The binder, a nanobody, covers an exposed stretch of β-strand on phosphoribosylpyrophosphate synthetase from Candidatus Muproteobacteria, along with a nearby helix and the loops at both ends of the target chain shown. All structures and outcomes here are computed, and no affinity measurement backs them.

Target sequence: MDVMSVNRYETVTEAVQALKARGYAIAFEPVHAGLFDPQRGTIVDAPALQLVEFHRFEGETDPDDMAVIYVFEARDGRRGYVIDAYGPYADPLLGELLTRLGAGASP

Starting nanobody: EVQLVESGGGLVQAGGSLGLSCSASGLTVRRYIMGWYRQAPGKQREFVARINFAGGTDYADTVKGRFTISRDNAKNTVYLQMNSLKPEDTAVYYCSSEGPLGSDYWGQGTLVTVSS

Structure prediction before any mutation:
Amino acid sequence: MDVMSVNRYETVTEAVQALKARGYAIAFEPVHAGLFDPQRGTIVDAPALQLVEFHRFEGETDPDDMAVIYVFEARDGRRGYVIDAYGPYADPLLGELLTRLGAGASP
Amino acid sequence: EVQLVESGGGLVQAGGSLGLSCSASGLTVRRYIMGWYRQAPGKQREFVARINFAGGTDYADTVKGRFTISRDNAKNTVYLQMNSLKPEDTAVYYCSSEGPLGSDYWGQGTLVTVSS
Repeated sequence: MDVMSVNRYETVTEAVQALKARGYAIAFEPVHAGLFDPQRGTIVDAPALQLVEFHRFEGETDPDDMAVIYVFEARDGRRGYVIDAYGPYADPLLGELLTRLGAGASP
Repeated sequence: EVQLVESGGGLVQAGGSLGLSCSASGLTVRRYIMGWYRQAPGKQREFVARINFAGGTDYADTVKGRFTISRDNAKNTVYLQMNSLKPEDTAVYYCSSEGPLGSDYWGQGTLVTVSS
């Protein structure tokens, strides 16, 4: 039995709407150097990022519903998120980025 | 080895207050989503409170306004202050840590009993 995560949303769509209401509106894309902002066409480099929180979605009957939303704030004030699978289909660029940020690991 | 050790549980009368502590070793609490969950007899474990990397907090509706989560990074400790306790708050309370890459840890739990 898995204990429910801190994620209080039933769907990714609900979570994204709530994040947008809190000002986290940029749908970032992971790249090697950091996160790409497709609206501005620019990259926020990894040292300028902070992971704020994350929300995991664990499908009750369908493993293809396993997703995670990572929520970021940039030093320049940009706020946004990245949606990824977790487990075997997770984006390795994003995993590398999270490791460089020190999220979830002791130095 | 990661350890989360809860303390502060006990018997308290309805309307009373109780403070719980979660002392962490083997991880740095500011680098995890830290939280509290509880499990009453015969029920599933339920979310109580969490504190995110930036210090933002979130609470279950049933405890909002009565419970407060806080974090002391220097002591590597997370707290749950519980006020205006009700018999339905009776449960084993668990400290949790969630890593963004899937490493989750749980404490052993501390029993809180609220008598009417």

Numbering runs sequentially along each chain and follows no antibody scheme. At the start, CDR1 meets the target's C-terminal tail, CDR2 lies along its L51–F54 strand and reaches its R8, and CDR3 sits against its F54, R56 and Y70. Each mutant is built on the current lead and compared with it. Edited residues are always the binder's.

The first mutant is G99→R/P100→S/G102→A, in CDR3. Both glycines only graze the target, while P100 nestles among target L51, F54, Y70, A103 and G104, with a backbone hydrogen bond to Y70. The combination is predicted to be harmful, and the starting design stays. No reliable binding mode emerges. Losing proline's nonpolar ring or the glycines' backbone freedom could each be responsible.

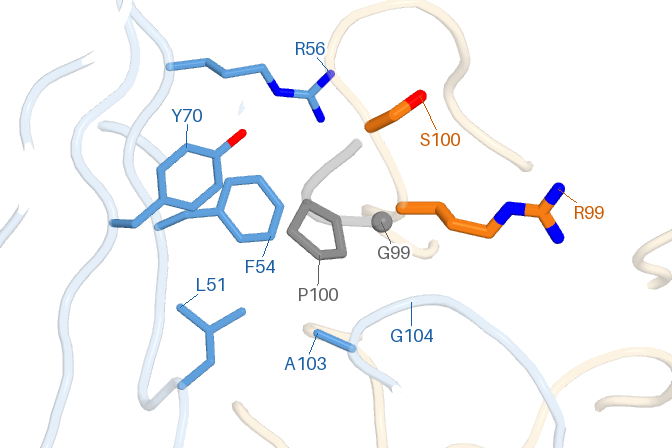
P100→S and G99→R overlaid on the earlier pose near target L51, F54, R56 and Y70, with old side chains gray, new ones orange and target residues blue. In every panel, a dashed line is a polar contact in that particular model; the text follows the consensus of the predictions, so the two can differ.

R31→D reverses a charge in CDR1, where the arginine hydrogen-bonds to the backbone of target G102 and pairs backbone to backbone with target G104. The edit is expected to enhance affinity, and this mutant becomes the current lead. D31 merely brushes target G104 and S106, and binder Y32 loses its hold on G104, though binder R50 gains a hydrogen bond to the backbone of target F54. These contacts do not readily explain the gain.

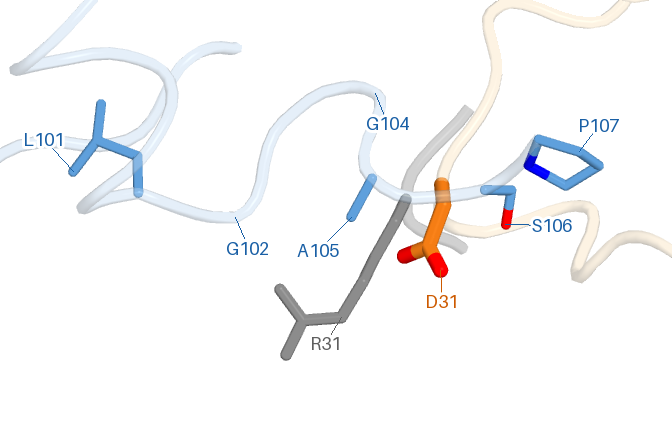
R31→D beside target G102, G104, A105 and S106.

D58→E lengthens a CDR2 side chain that rests against target R8 and forms a salt bridge with it. The change is computed to be unfavorable and is dropped. The complex cannot be modelled with confidence. Since the charge is preserved, the extra methylene may place the carboxylate less well in this setting.

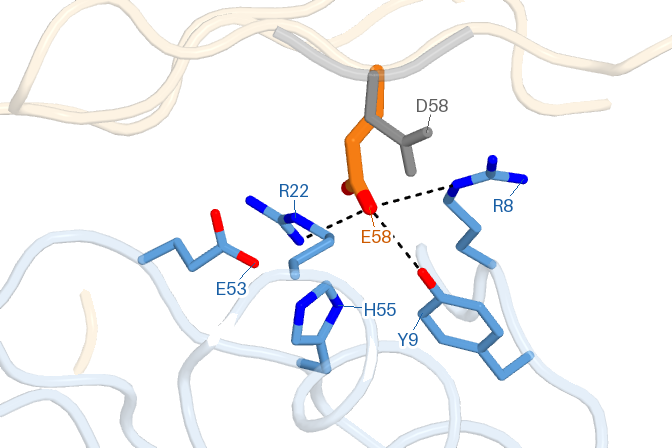
D58→E with target R8, Y9, R22 and E53.

In L27→R/R50→S/P100→W, CDR1's L27 has no lasting contact, CDR2's R50 hydrogen-bonds to target H55 and the F54 backbone, and P100 sits against target L51, F54 and A103. This mutant is far inferior by the score. Its placement is uncertain, but tryptophan may be too bulky for the proline's niche, and serine is too short to reproduce the arginine's bonds.

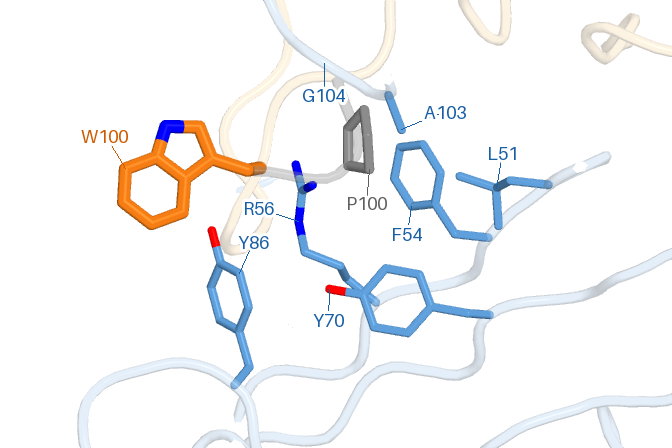
P100→W overlaid on the earlier pose, among target L51, F54, Y70 and A103.

F53→V/S103→P/D104→S spans CDR2 and CDR3. F53 lies along target L51 through F54 and pairs with the V52 backbone, S103 has no regular partner, and D104 touches target M4 and forms a salt bridge with target R56. Together the edits are predicted to destabilize the complex, and no dependable pose results. Smaller strand coverage, a stiffened loop and the missing acid are all plausible causes.

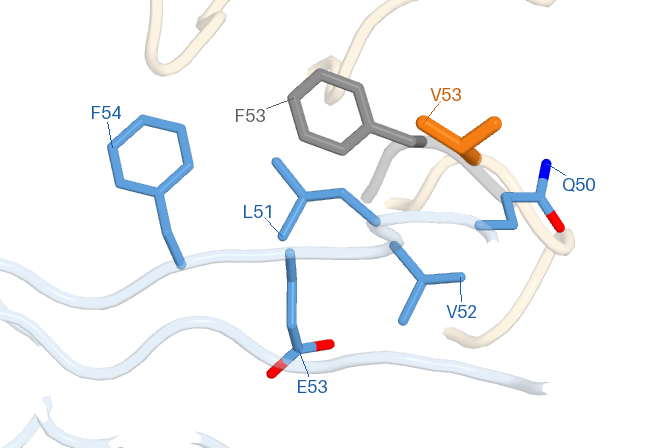
F53→V against the target strand from Q50 to F54.

F53→T/A54→W/P100→W alters the same strand-covering phenylalanine, the adjacent alanine that touches target V52, and the proline beside target L51 and F54. Affinity is expected to be sharply reduced, so the current lead stands. The model settles on no clear arrangement. Two large indole rings may crowd the interface, while threonine offers much less nonpolar surface than phenylalanine.

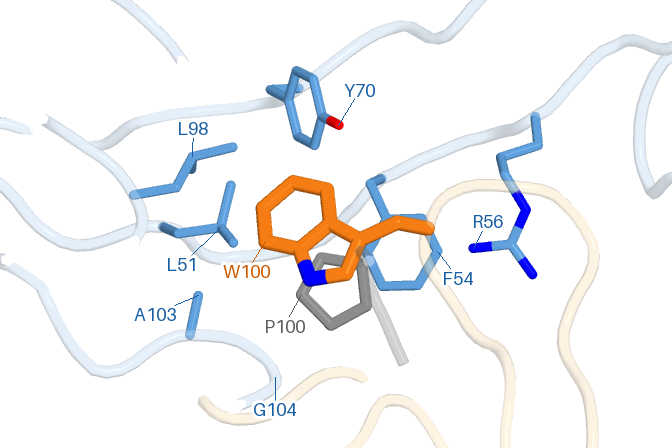
P100→W superimposed on the earlier pose, with target L51, F54, Y70 and L98.

S103→G strips the side chain from a CDR3 residue that makes no persistent target contact. It is predicted to be harmless, with no gain either, and is not kept. Glycine also stays clear of the target, suggesting that the serine hydroxyl contributes little.

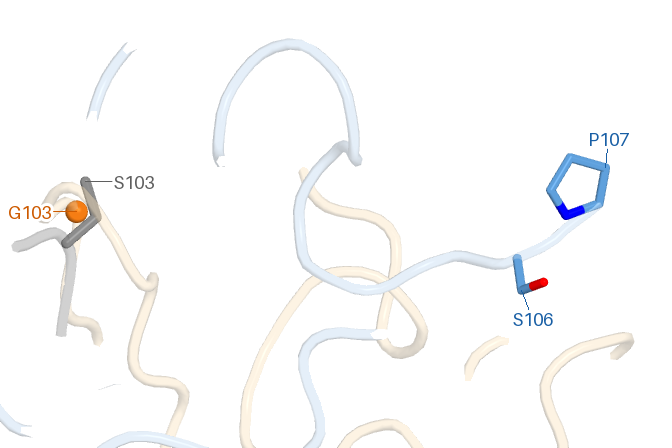
S103→G with target S106 and P107.

S103→D puts a negative charge at the same unengaged position. The mutant is about level by the score, and serine stays. Aspartate finds no partner either, as would fit a position facing solvent.

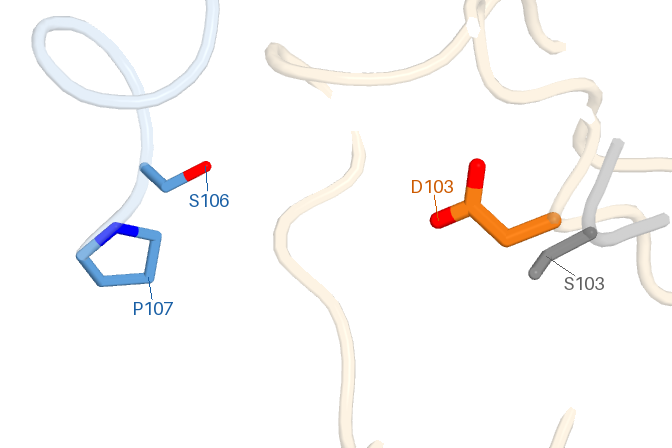
S103→D with target S106 and P107.

D58→E/E98→S/P100→R changes three contact residues: D58 pairs with target R8, E98 in CDR3 lies on target F54 and forms a salt bridge with target R56, and P100 occupies its nonpolar niche. The set is computed to be strongly unfavorable. Without a trustworthy pose the cause is open, but removing an acid and adding an arginine near target R56 could create repulsion.

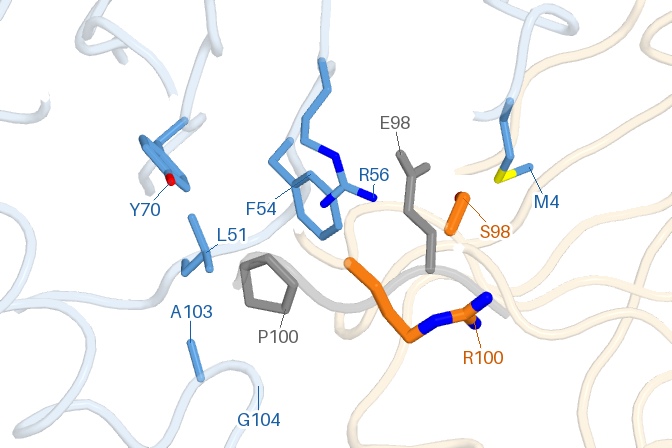
P100→R and E98→S overlaid on the earlier pose, near target F54, R56 and Y70.

D58→N swaps the acid paired with target R8 for an amide of similar size. This is expected to reduce affinity, and aspartate is retained. No well-defined complex is obtained. Asparagine can hydrogen-bond but cannot form a salt bridge, so the charge probably matters.

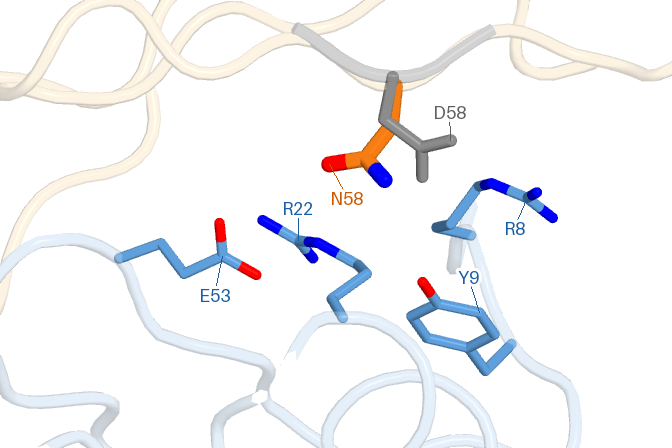
D58→N placed on the earlier pose, near target R8, Y9 and R22.

N52→R/D58→Q/E98→L replaces a CDR2 asparagine that touches target V52 and hydrogen-bonds to target E53, plus the acids paired with target R8 and R56. The edits are predicted to destabilize the complex severely, and the binder's position is unresolved. Neither salt bridge can survive, and arginine may not fit where asparagine lay against the strand, although no single edit can be blamed.

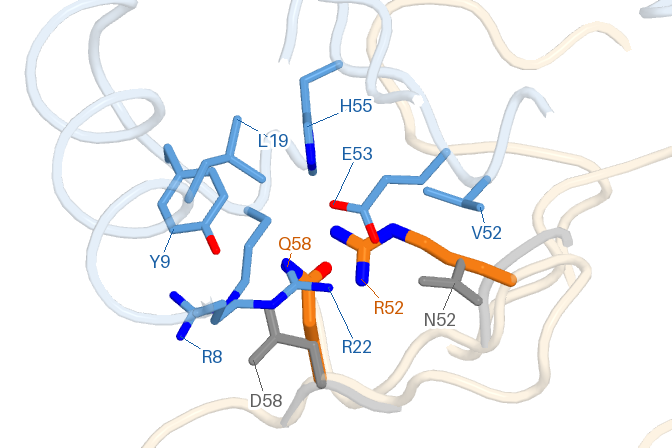
N52→R and D58→Q overlaid on the earlier pose, with target R8, V52 and E53.

F53→L/D58→E/E98→M revisits the phenylalanine on the target strand and the acids facing target R8 and R56. This mutant is superior by the score and takes over as the current lead, with all three edits. L53 keeps the backbone pairing with target V52, touches L51 and V52, and adds a backbone hydrogen bond to target Q50. E58 preserves the R8 salt bridge. M98 gives up the R56 salt bridge but stays on target F54, where a flexible nonpolar chain plausibly suits the aromatic ring. Binder R50 loses its bonds to target F54 and H55. Because D58→E was unfavorable alone, either its companions outweigh it or its effect depends on context.

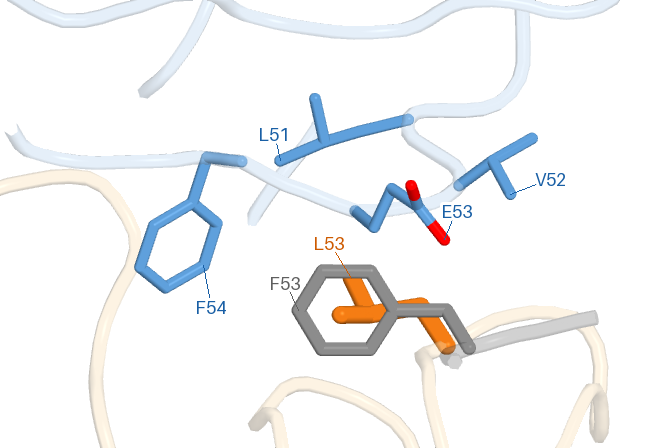
F53→L beside target L51, V52, E53 and F54.

In Y59→Q/L101→R/G102→K, CDR2's Y59 has no stable contact, CDR3's L101 leans on L98 of the target helix, and binder G102 skims target R56 and Y86. The trio is predicted to be harmful and is discarded. The binder shifts: R101 bonds to target Y70 and forms a salt bridge with target D84, K102 makes a backbone hydrogen bond to R56, and Q59 remains unengaged. Binder P100 comes away from target L51, so the new polar contacts may not repay the lost nonpolar packing.

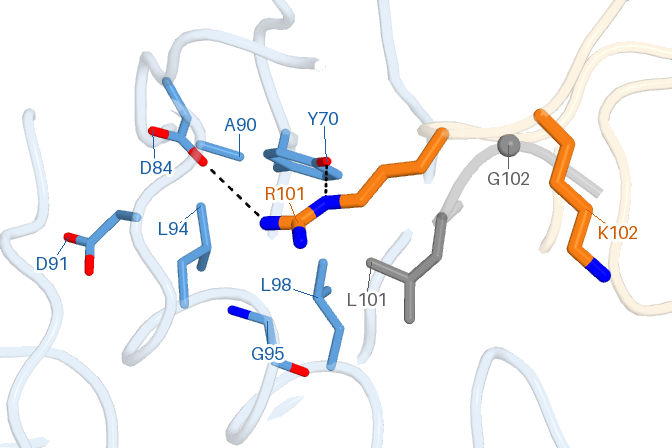
L101→R and G102→K with target Y70, D84 and L98.

R30→S/D31→G/Y105→R changes two CDR1 residues and one in CDR3. Only D31 has a consistent contact, against target G102. The result is computed to be highly favorable, and the new current lead carries all three edits. G31 pairs backbone to backbone with target G104, and binder T28 now does so with target A105 while also resting on it. S30 remains free, and R105 just reaches target M4. Smaller, uncharged CDR1 residues may let the target's tail lie closer, though the edits are not tested separately.

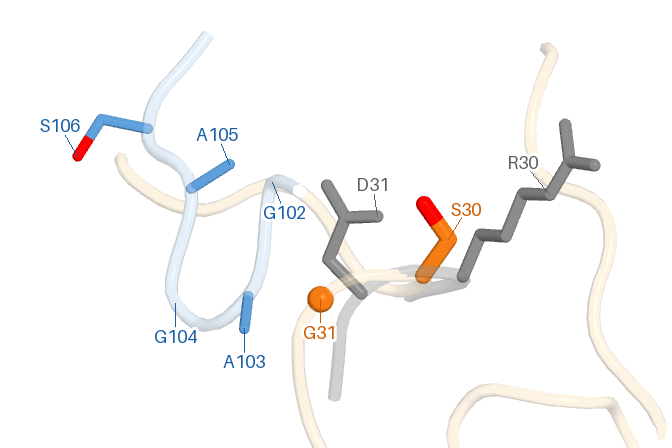
D31→G and R30→S along the target tail from G102 to S106.

N52→A removes the amide that touches target V52 and E53 and hydrogen-bonds to the latter. The edit is predicted to be neutral, and asparagine stays. A52 still touches E53, and binder A54 gains a backbone hydrogen bond with target V52, which may offset the lost side-chain bond and some lost packing nearby.

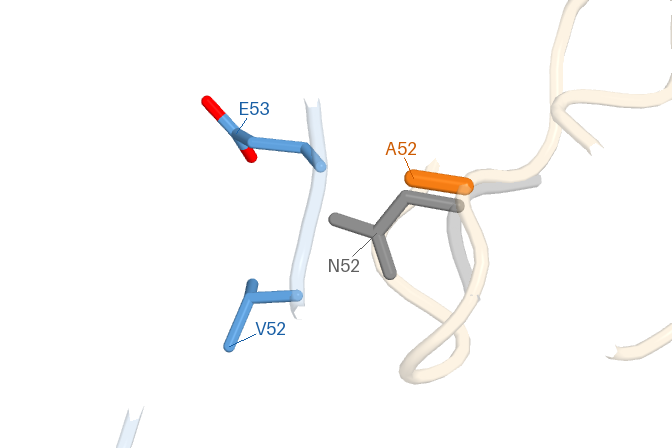
N52→A next to target V52 and E53.

T28→I/Y32→E/D104→G affects both ends of the target. T28 pairs with target A105, Y32 again lies on target G104 and hydrogen-bonds to its backbone, and D104 contacts target M4 and R56. A large reduction in affinity is expected, and no convincing pose is found. Losing the aromatic ring on the tail or the salt bridge to R56 could account for it.

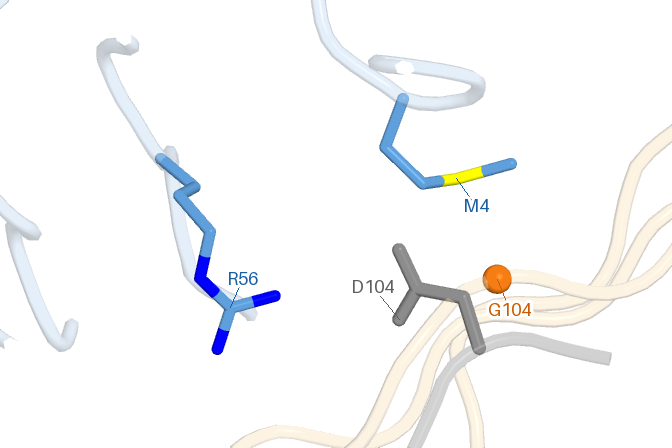
D104→G near target M4 and R56.

S97→T adds a methyl group at the base of CDR3, where serine makes only glancing contact with target M4. By the score it is markedly inferior, and the complex is poorly defined. Target contacts do not explain this; the branched side chain might disturb the loop's own shape.

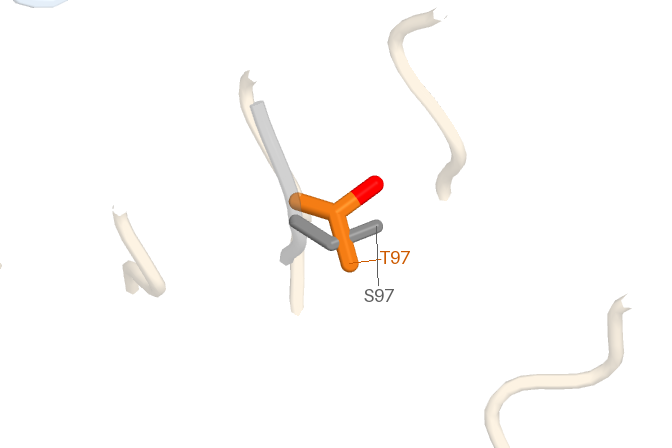
S97→T, with no target residue close enough to be drawn.

T28→V/G31→T/A54→V changes the two residues paired with the backbone of target A105 and G104, and the alanine on target V52. The combination is predicted to be helpful, and all three edits enter the current lead. Both backbone pairings survive. V28 now covers target A105 through P107, T31 covers G102 through A105 and hydrogen-bonds to the A105 backbone, and V54 reaches target Q50 as well as V52. Binder L53 loses some packing, but these compact, branched side chains probably add surface without obstructing the main chain.

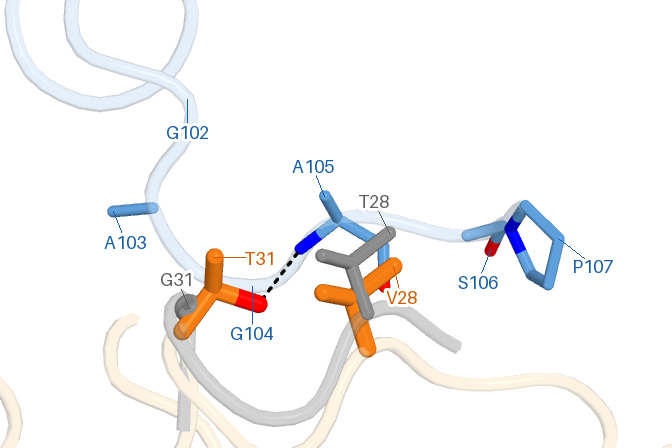
G31→T and T28→V along the target tail from G102 to P107.

D104→N neutralizes the aspartate that touches target M4 and forms a salt bridge with target R56. It is predicted to destabilize the complex greatly and is not adopted. No credible pose remains. With size nearly unchanged, the lost charge is the likely cause, in keeping with the mutants carrying serine or glycine here.

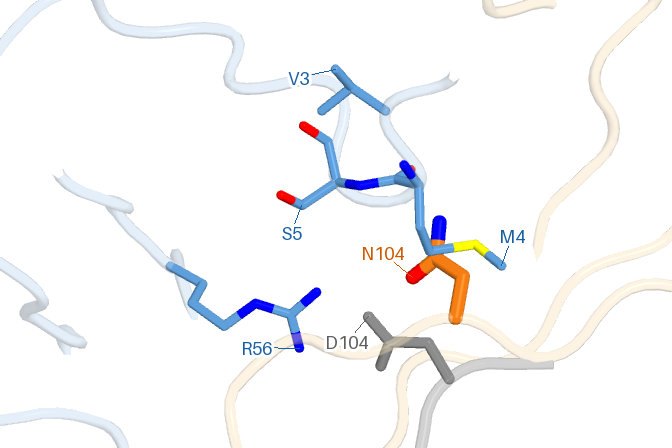
D104→N overlaid on the earlier pose, with target M4, S5 and R56.

The best design overall is the T28→V/G31→T/A54→V mutant, which differs from the start by T28→V/R30→S/R31→T/F53→L/A54→V/D58→E/E98→M/Y105→R. It is far superior to the start by the score, and its interface is predicted with confidence.

Final nanobody: EVQLVESGGGLVQAGGSLGLSCSASGLVVSTYIMGWYRQAPGKQREFVARINLVGGTEYADTVKGRFTISRDNAKNTVYLQMNSLKPEDTAVYYCSSMGPLGSDRWGQGTLVTVSS

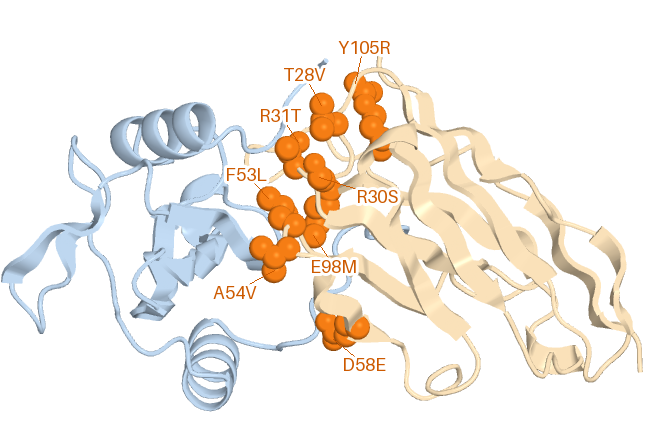
The whole final complex, with the target pale blue, the binder pale orange and side chains that differ from the start as orange spheres.

Against this target, the predictions favor backbone pairing, compact nonpolar packing and two well-placed acids. The target's G102–P107 tail suits small, uncharged residues such as binder V28 and T31, with Y32 alongside. Its Q50–F54 strand suits binder I33, L53 and V54, while M98 and P100 cover target F54 and binder L101 meets the helix. Binder position 104 should keep aspartate for target R56, and position 58 an acid for target R8, with the preferred length apparently depending on the other edits. The framework also contributes, with binder Y37 and W106 at target M4 and binder R45 forming a salt bridge with target D2.

The predictions argue against neutralizing either acid or putting threonine at binder position 97. Replacing P100 and adding positive charge at 101 and 102 also look risky, although that evidence comes only from combined edits. Binder position 103 tolerates glycine or aspartate, and 52 tolerates alanine, with no predicted benefit.